The surface that this nanobody covered on archaeal elongation factor 1-beta was mostly helical, with a loop at one edge. It combined exposed hydrophobic side chains with small serines and several acidic groups. Every structure and every effect on binding described here was computed, and none was measured.

Target sequence: MGIAAVKIKIMPTSPEVDLERIEETAKELVESMGGKNCNFEEEPIAFGLKAIIAFFAWPEELELEDLEDSLNSIEDVSSIQVIDMRRALG

Starting nanobody sequence: QVQLVESGGALVQPGGSLRLSCAASGFLGRIHLERWYRQAPGKEREWVAGMVSIIGKISYEDSVKGRFTISRDDARNTVYLQMNSLKPEDTAVYYCNVIGRRPYWGQGTQVTVSS

This is the structural model for those sequences.
């Protein structure tokens, strides 16, 4: 009841960007700021550009805005969008 | 260009105190996380203490709570780890880790607690 399942779409600045570096940095930020079990999938968009979809558990009592700001500041990230946020069981 | 330099490691007796420093230079942009890790011989590197810079949240690994204090001097761009009541099991190389636009690590400073 105090945990949300969150999905965040991370858009890189270009197809040439090192997605693994962004994923590793994002994982450190998510898990250090209160998230757990952070994992990633890559979603093709167009012309070689892929979005990174971050999945993690987040305590409901924590604001997500600080995490969003931190993720948006990662080198080679153009935008951040919370695309899903659901309460986990109950 | 980005540098993290730890200092303050030494040989001390059990019950002693040390203050570690991590001086940062060359950073561009916002710093998000400032953390201390340690690695004892033959063991994996483990997290010790951390500060989430943008919200000021400080946290500690259970075995060091009440003995270690993380702090920051903004004017000197330096993070500290005050270590009190040191025990032999605190013996390790201590590393500073900073997350800004990407992760950065210092070179480490040796702390040895031995009678």
């Amino acid at each position: 009841m105090g945990i949300a399942a969150v999905k965040i779409k991370i858009m890189p600045t270009s197809p040439e960007v090192d997605l693994e570096r962004i994923e590793e940095t994002a994982k450190e930020l998510v898990e250090s700021m209160g998230g757990k079990n952070c994992n990633f999938e890559e979603e093709p968009i167009a012309f070689g550009l892929k979005a990174i979809i971050a999945f993690f558990a987040w305590p409901e009592e924590l604001e997500l805005e600080d995490l969003e700001d931190s993720l948006n500041s990662i080198e080679d990230v153009s935008s951040i969008q919370v695309i899903d946020m659901r309460r986990a069981l109950g | 260009q980005v540098q993290l330099v730890e200092s303050g490691g030494a040989l001390v007796q059990p019950g002693g105190s040390l203050r570690l420093s991590c001086a940062a230079s060359g950073f561009l942009g916002r710093i998000h996380l400032e953390r201390w890790y340690r690695q004892a011989p033959g063991k994996e590197r483990e997290w010790v203490a951390g500060m989430v810079s943008i919200i000021g949240k400080i946290s500690y690994e259970d075995s060091v709570k009440g003995r270690f204090t993380i702090s920051r001097d903004d004017a000197r761009n330096t993070v500290y780890l005050q270590m009190n009541s040191l025990k032999p099991e605190d013996t390790a190389v201590y590393y500073c880790n900073v997350i800004g636009r990407r992760p950065y690590w210092g070179q480490g400073t040796q702390v040895t607690v031995s009678s």

Residues are numbered sequentially along each chain, without an antibody numbering scheme. In the starting model, the binder's CDR1 loop laid His32 and Leu33 against target Leu29. His32 also hydrogen-bonded to target Ser70 and Ser73, while binder Arg35 formed a salt bridge with target Glu28. In CDR2, Val52 met target Met33, and Ile54 and Ile55 rested against target Asp66. In CDR3, Ile99 reached target Leu29, while Arg101 and Arg102 engaged target Glu75. Each mutant was compared with the baseline, the best design up to that point.

The Arg30Glu/Arg101Trp mutant reduced predicted binding. Binder Arg30, in CDR1, had only grazed target Asp69, while Arg101 had lain against target Glu75 and shared a backbone hydrogen bond with it. The mutant could not be placed reliably on the target. Removing two positive charges and adding a negative one may have been unfavorable beside these acidic residues, but neither swap could be blamed individually.

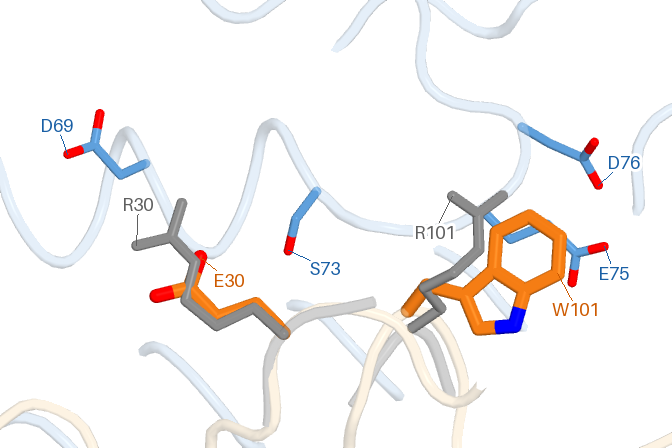
Arg30Glu and Arg101Trp near target Asp69, Ser73, Glu75 and Asp76, with old side chains in gray, new ones in orange and target residues in blue. Throughout, dashed lines are the polar contacts of just the one model drawn; only those that persist from model to model count as bonds in the text.

With Arg35Ala/Arg101Val, the modelled interface deteriorated, and the starting design remained the baseline. Alanine could not reproduce the salt bridge from binder Arg35 to target Glu28, and valine shortened the side chain that had rested against target Glu75. No dependable pose emerged, so the cost could not be divided between the swaps.

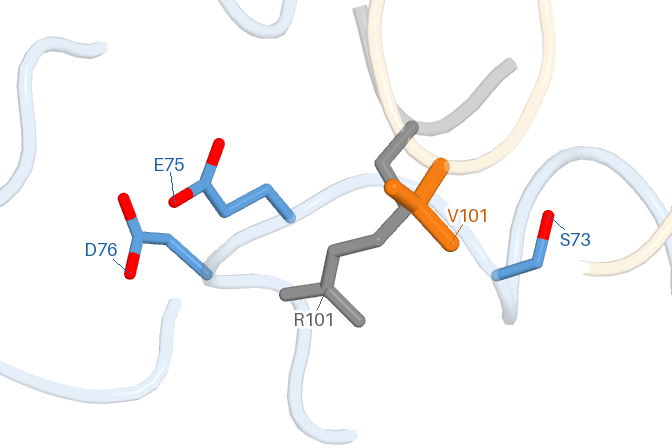
The Arg101Val swap beside target Ser73, Glu75 and Asp76.

Ile54Val/Pro103Gln improved predicted binding and became the baseline. Binder Ile54 had leaned against target Asp66, whereas the smaller valine lightly brushed Asp69, Ser70 and Ser73. In CDR3, Pro103 had grazed target Thr25, and glutamine instead grazed Glu28. The pose shifted, bringing binder Arg30 against target Ser73 and binder His32 against target Thr25 and Ser73. His32 gave up target Ser70, and binder Ile99 left target Leu29. Since neither new side chain made a firm contact, the benefit may have come from reseating the whole binder.

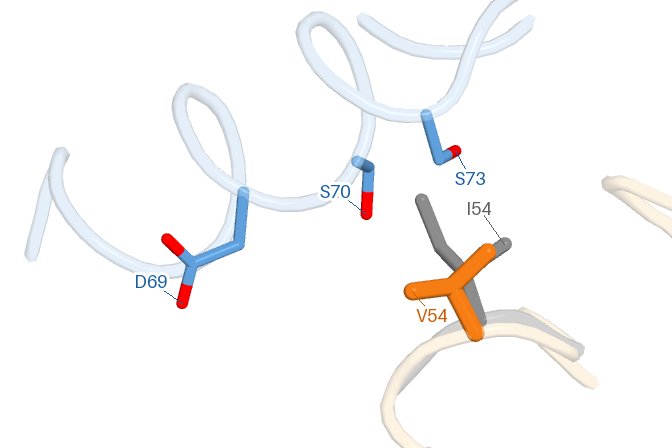
Ile54Val near target Asp69, Ser70 and Ser73, with the old binder overlaid on the new pose.

The Arg30Lys/His32Tyr mutant improved the modelled interface, and both CDR1 swaps were carried forward. Where Arg30 had rested against target Ser73, lysine formed a salt bridge with Asp69. His32 had contacted target Thr25, Ser73 and Ile74; tyrosine spread across Leu29, Met33, Asp69, Ser70 and Ser73, hydrogen-bonding to the last of these. A large ring with a hydroxyl plausibly suited this mixed hydrophobic and polar patch, although its share of the gain was not isolated. As the pose moved, binder Val54 met target Asp66 in place of Ile55, and binder Ile99 regained target Leu29. Binder Arg101 exchanged a salt bridge with target Glu75 for a backbone hydrogen bond and moved away from the like charge of target Arg21.

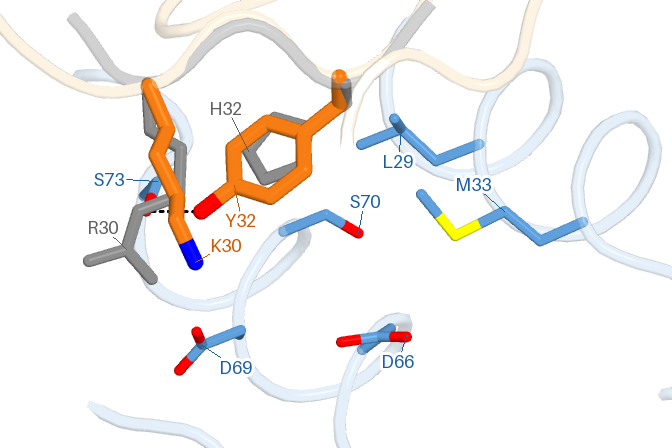
Arg30Lys and His32Tyr with target Leu29, Met33, Asp66, Asp69, Ser70 and Ser73, the old binder overlaid on the new pose.

Predicted binding was sharply reduced by Tyr32Leu/Leu33Phe. Leucine lacked both the ring and the hydroxyl of binder Tyr32, while phenylalanine added bulk where binder Leu33 had fitted against target Glu28, Leu29 and Ser32. The mutant had no trustworthy pose. Exchanging aromatic and aliphatic character between these neighbors apparently spoiled the fit, though either swap could have been responsible.

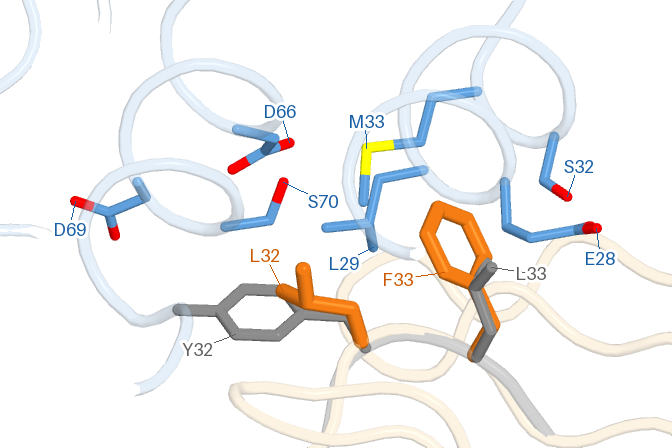
Tyr32Leu and Leu33Phe overlaid on the baseline pose, near target residues including Leu29, Ser32, Met33 and Ser70.

For Leu33Glu/Gln103Arg, the modelled interface deteriorated severely. Binder Gln103 had only skimmed target Thr25 and Glu28, but Leu33 had been in close contact with the same helix. The model gave no reliable placement for the mutant. A carboxylate at binder position 33 would have faced hydrophobic Leu29 and acidic Glu28 on the target, a likely mismatch, although the arginine may also have contributed.

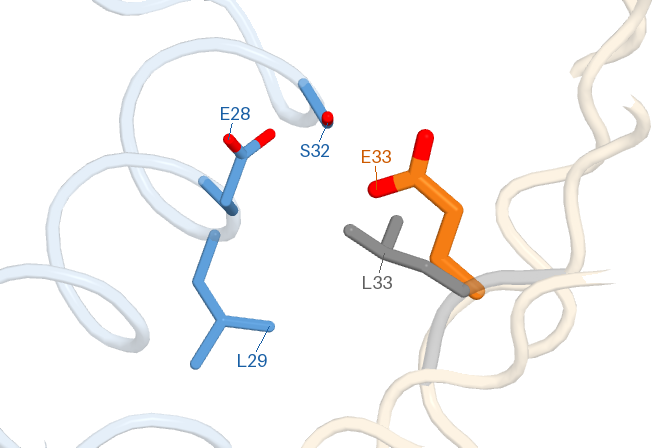
Leu33Glu overlaid on the baseline pose beside target Glu28, Leu29 and Ser32.

Arg35Ala on its own greatly reduced predicted binding. The swap removed the long, positive side chain that paired with target Glu28, and the binder no longer settled into a credible pose. With no second swap involved, the result pointed to Arg35 as an anchor, probably through that salt bridge.

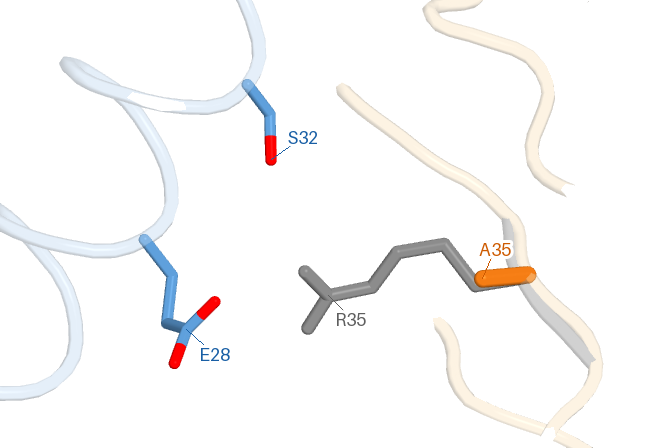
Arg35Ala overlaid on the baseline pose near target Glu28 and Ser32.

With Val54Phe in CDR2, the modelled interface deteriorated. Valine had rested against target Asp66, and phenylalanine kept that contact while also reaching Met33. The contacts alone did not explain the loss. The ring may have been too bulky for a comfortable fit, and touching more of the target brought no advantage.

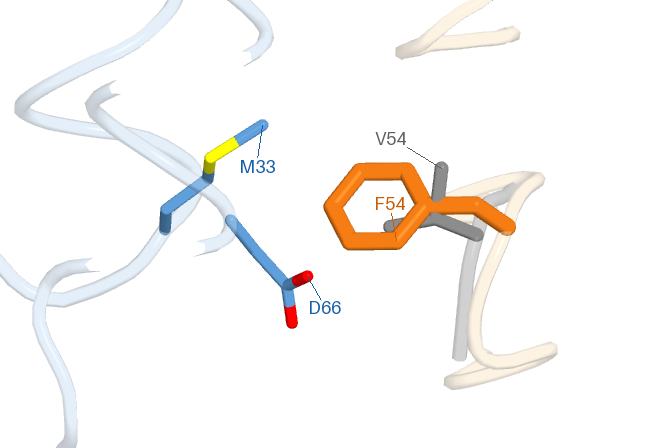
The Val54Phe swap with target Met33 and Asp66.

Leu33Phe/Ile55Trp reduced predicted binding. At binder position 33, phenylalanine kept target Leu29 and Ser32 but traded Glu28 for Met33. At position 55, tryptophan pressed against target Met33 and Asp66, where isoleucine had merely brushed Asp66. Binder Tyr32 meanwhile lost its packing against target Ser73. Two large rings converging on one methionine may have crowded the interface, and the baseline kept its aliphatic residues.

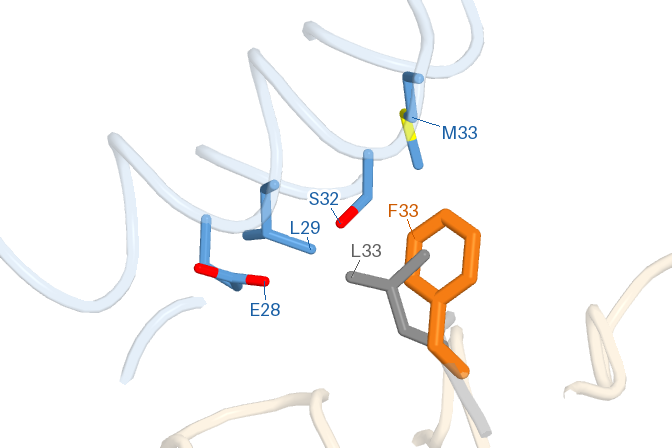
The Leu33Phe swap with target Glu28, Leu29, Ser32 and Met33.

Ser59Leu, in CDR2, greatly improved predicted binding and gave a new baseline. Serine had made no consistent contact, and leucine only lightly touched target Ser32 and Met33. The larger changes occurred elsewhere as the pose shifted. Binder Lys30 came to lie against target Ser73 and Glu75 and hydrogen-bonded to the Ser73 backbone. Binder Tyr32 gave up target Met33, Ser70 and its hydrogen bond to Ser73. The leucine's own contacts seemed too slight to explain the gain, which suggested that it favored a better overall seating.

In this arrangement, binder Val54 sat against target Ser70 and Ser73, and binder Lys57 formed a salt bridge with target Asp66. Binder Arg35, Ile99 and Gln103 all gathered around target Glu28.

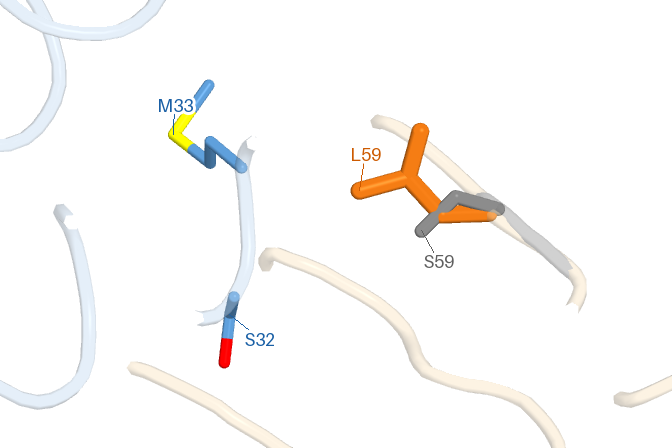
Ser59Leu near target Ser32 and Met33, with the old binder overlaid on the new pose.

The Val54Arg/Gln103Asn mutant reduced predicted binding. Arginine retained valine's contact with target Ser73 but lost Ser70. Asparagine, one methylene shorter than glutamine, only grazed target Glu28 and no longer hydrogen-bonded to it. Binder Lys30 also slipped off target Glu75. Poorer fit at position 54 and insufficient reach at position 103 were both plausible causes.

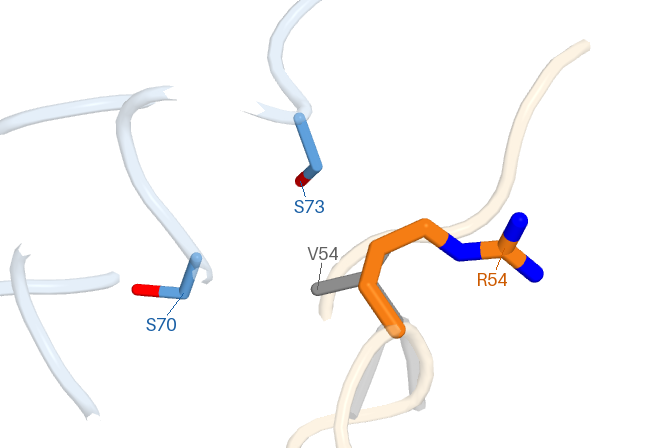
The Val54Arg swap with target Ser70 and Ser73.

Ile99Met, in CDR3, left predicted binding essentially unchanged and was not adopted. Isoleucine had lain against target Glu28, and the more flexible methionine extended along the helix to Glu24 and Thr25 as well. Either hydrophobic side chain appeared adequate, with no evident reward for the extra reach.

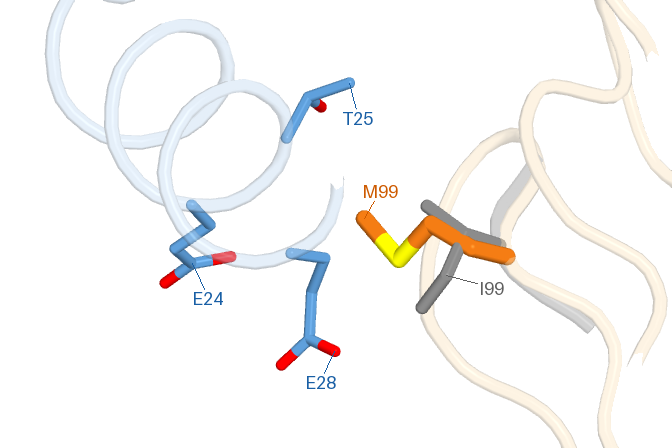
The Ile99Met swap with target Glu24, Thr25 and Glu28.

With Val54Gly, the modelled interface deteriorated markedly. Glycine made no lasting contact where valine had met target Ser70 and Ser73, and the pose shifted. Binder Tyr32 recovered target Met33, Ser70 and its hydrogen bond to Ser73, while binder Lys30 lost its hold on Ser73 and Glu75. This largely reversed the rearrangement seen with Ser59Leu, suggesting that the valine helped support the newer pose.

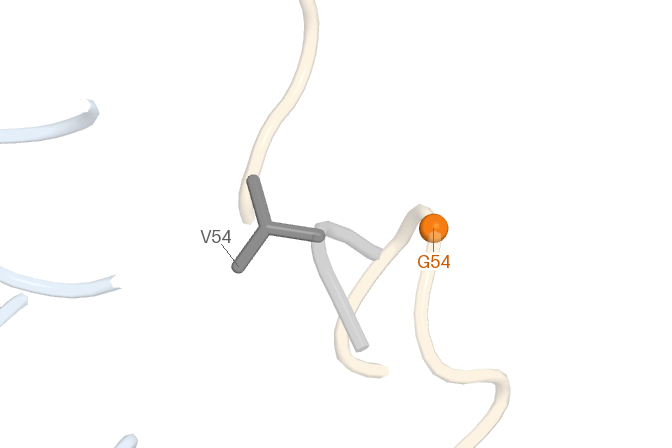
The Val54Gly swap, with the old binder overlaid on the new pose and no target residue close enough to be drawn.

Predicted binding was strongly reduced for Arg35Tyr/Lys57Pro. Binder Arg35 had paired with target Glu28 and hydrogen-bonded to target Ser32, while binder Lys57 had paired with target Asp66. Neither replacement carried a charge, proline could also have distorted CDR2, and no convincing pose was found. The result agreed with the importance of Arg35 but did not establish that of Lys57 separately.

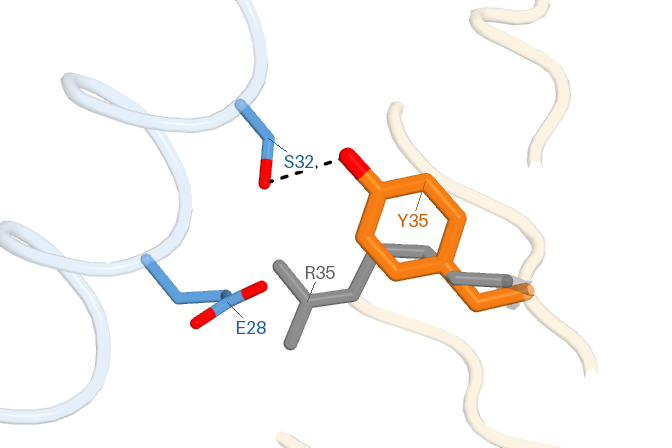
The Arg35Tyr swap with target Glu28 and Ser32.

Ile99Gly made the modelled interface deteriorate steeply. The side chain that had rested against target Glu28 was gone, and the binder's placement became uncertain. Since methionine had been tolerated, this position probably needed hydrophobic bulk, either to meet the target or to hold CDR3 in shape.

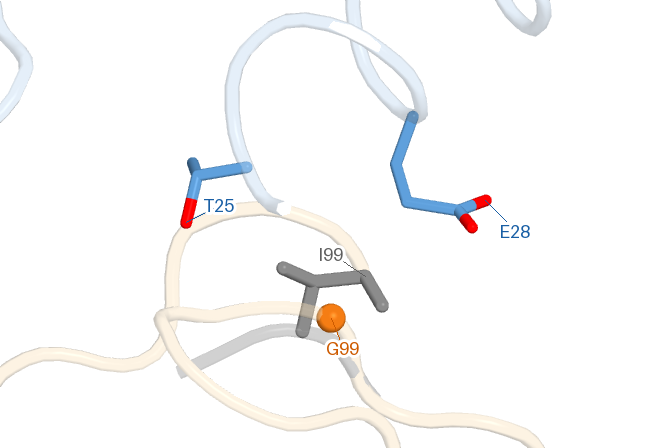
Ile99Gly overlaid on the baseline pose near target Thr25 and Glu28.

After Arg101Glu, predicted binding was about the same, and the baseline kept arginine. Both side chains made only glancing contact with target Arg21. Reversing a charge might have turned repulsion into attraction, but the position was apparently too peripheral in this pose for that to matter. The earlier swaps here had been paired with others, and made when Arg101 still engaged target Glu75.

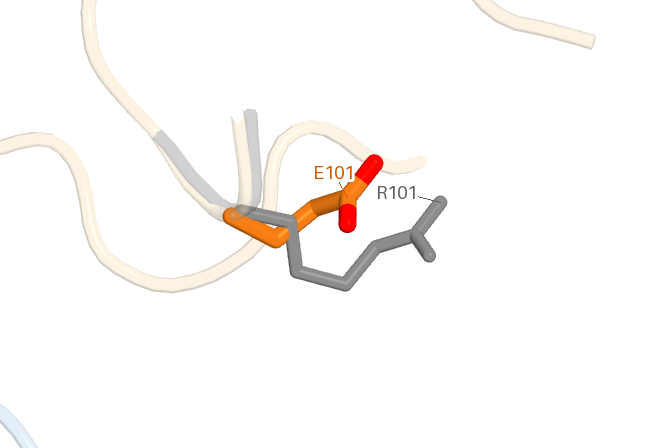
The Arg101Glu swap, with no target residue close enough to be drawn.

Val54Ser substantially reduced predicted binding. Serine left target Ser70 and Ser73 and only brushed Asp66. In the shifted pose, binder Lys30 gained a salt bridge with target Asp69, and binder Tyr32 contacted target Met33 and hydrogen-bonded to Asp69. These gains evidently did not compensate, and Lys30 again lost target Ser73 and Glu75. Like glycine, serine seemed to offer too little nonpolar bulk to maintain the pose.

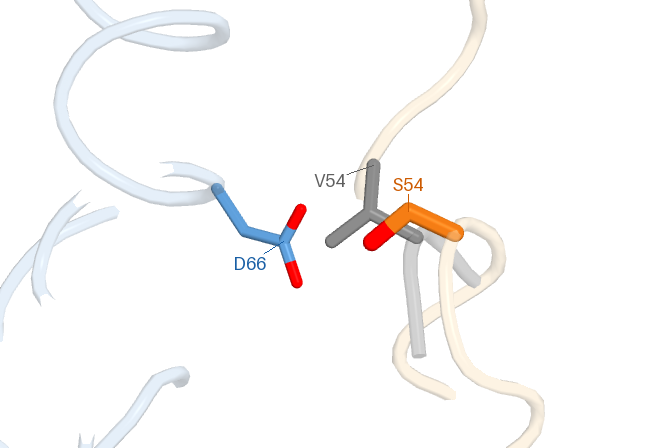
Val54Ser near target Asp66, with the old binder overlaid on the new pose.

The best design overall was therefore Arg30Lys/His32Tyr/Ile54Val/Ser59Leu/Pro103Gln. Its predicted binding was greatly improved over the start, and its interface was modelled with confidence.

Final nanobody sequence: QVQLVESGGALVQPGGSLRLSCAASGFLGKIYLERWYRQAPGKEREWVAGMVSVIGKILYEDSVKGRFTISRDDARNTVYLQMNSLKPEDTAVYYCNVIGRRQYWGQGTQVTVSS

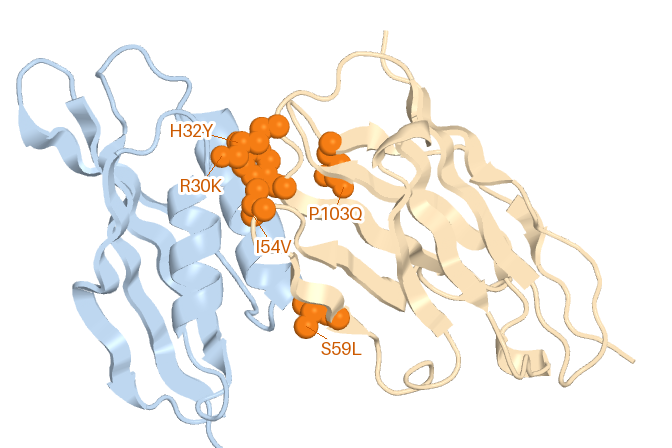
The whole final complex, with the target in pale blue, the binder in pale orange and side chains that differ from the start as orange spheres.

The predictions favored a binder that surrounded target Glu28 with complementary groups: positively charged Arg35, a hydrophobic side chain such as isoleucine or methionine at position 99, and Gln103 as a hydrogen-bond partner. Beside them, aliphatic Leu33 and Val52 covered target Leu29 and Met33, and Leu59 at the margin promoted the preferred pose. Along the other helix, compact, nonpolar Val54 fitted against target Ser70 and Ser73, while Ile55 and Lys57 met target Asp66. At the loop edge, binder Lys30 hydrogen-bonded to the backbone of target Ser73, and binder Tyr32 lay against target Thr25 and Ile74 while hydrogen-bonding to the Glu75 backbone. Binder position 101 tolerated either charge in this pose.

The predictions disfavored losing Arg35, stripping position 99 to glycine, and making position 54 either tiny or bulky. Less certainly, because the swaps came in pairs, they also argued against an acidic or aromatic residue at binder position 33, tryptophan at 55, and removing the ring at 32 or the positive charges at 30 and 57.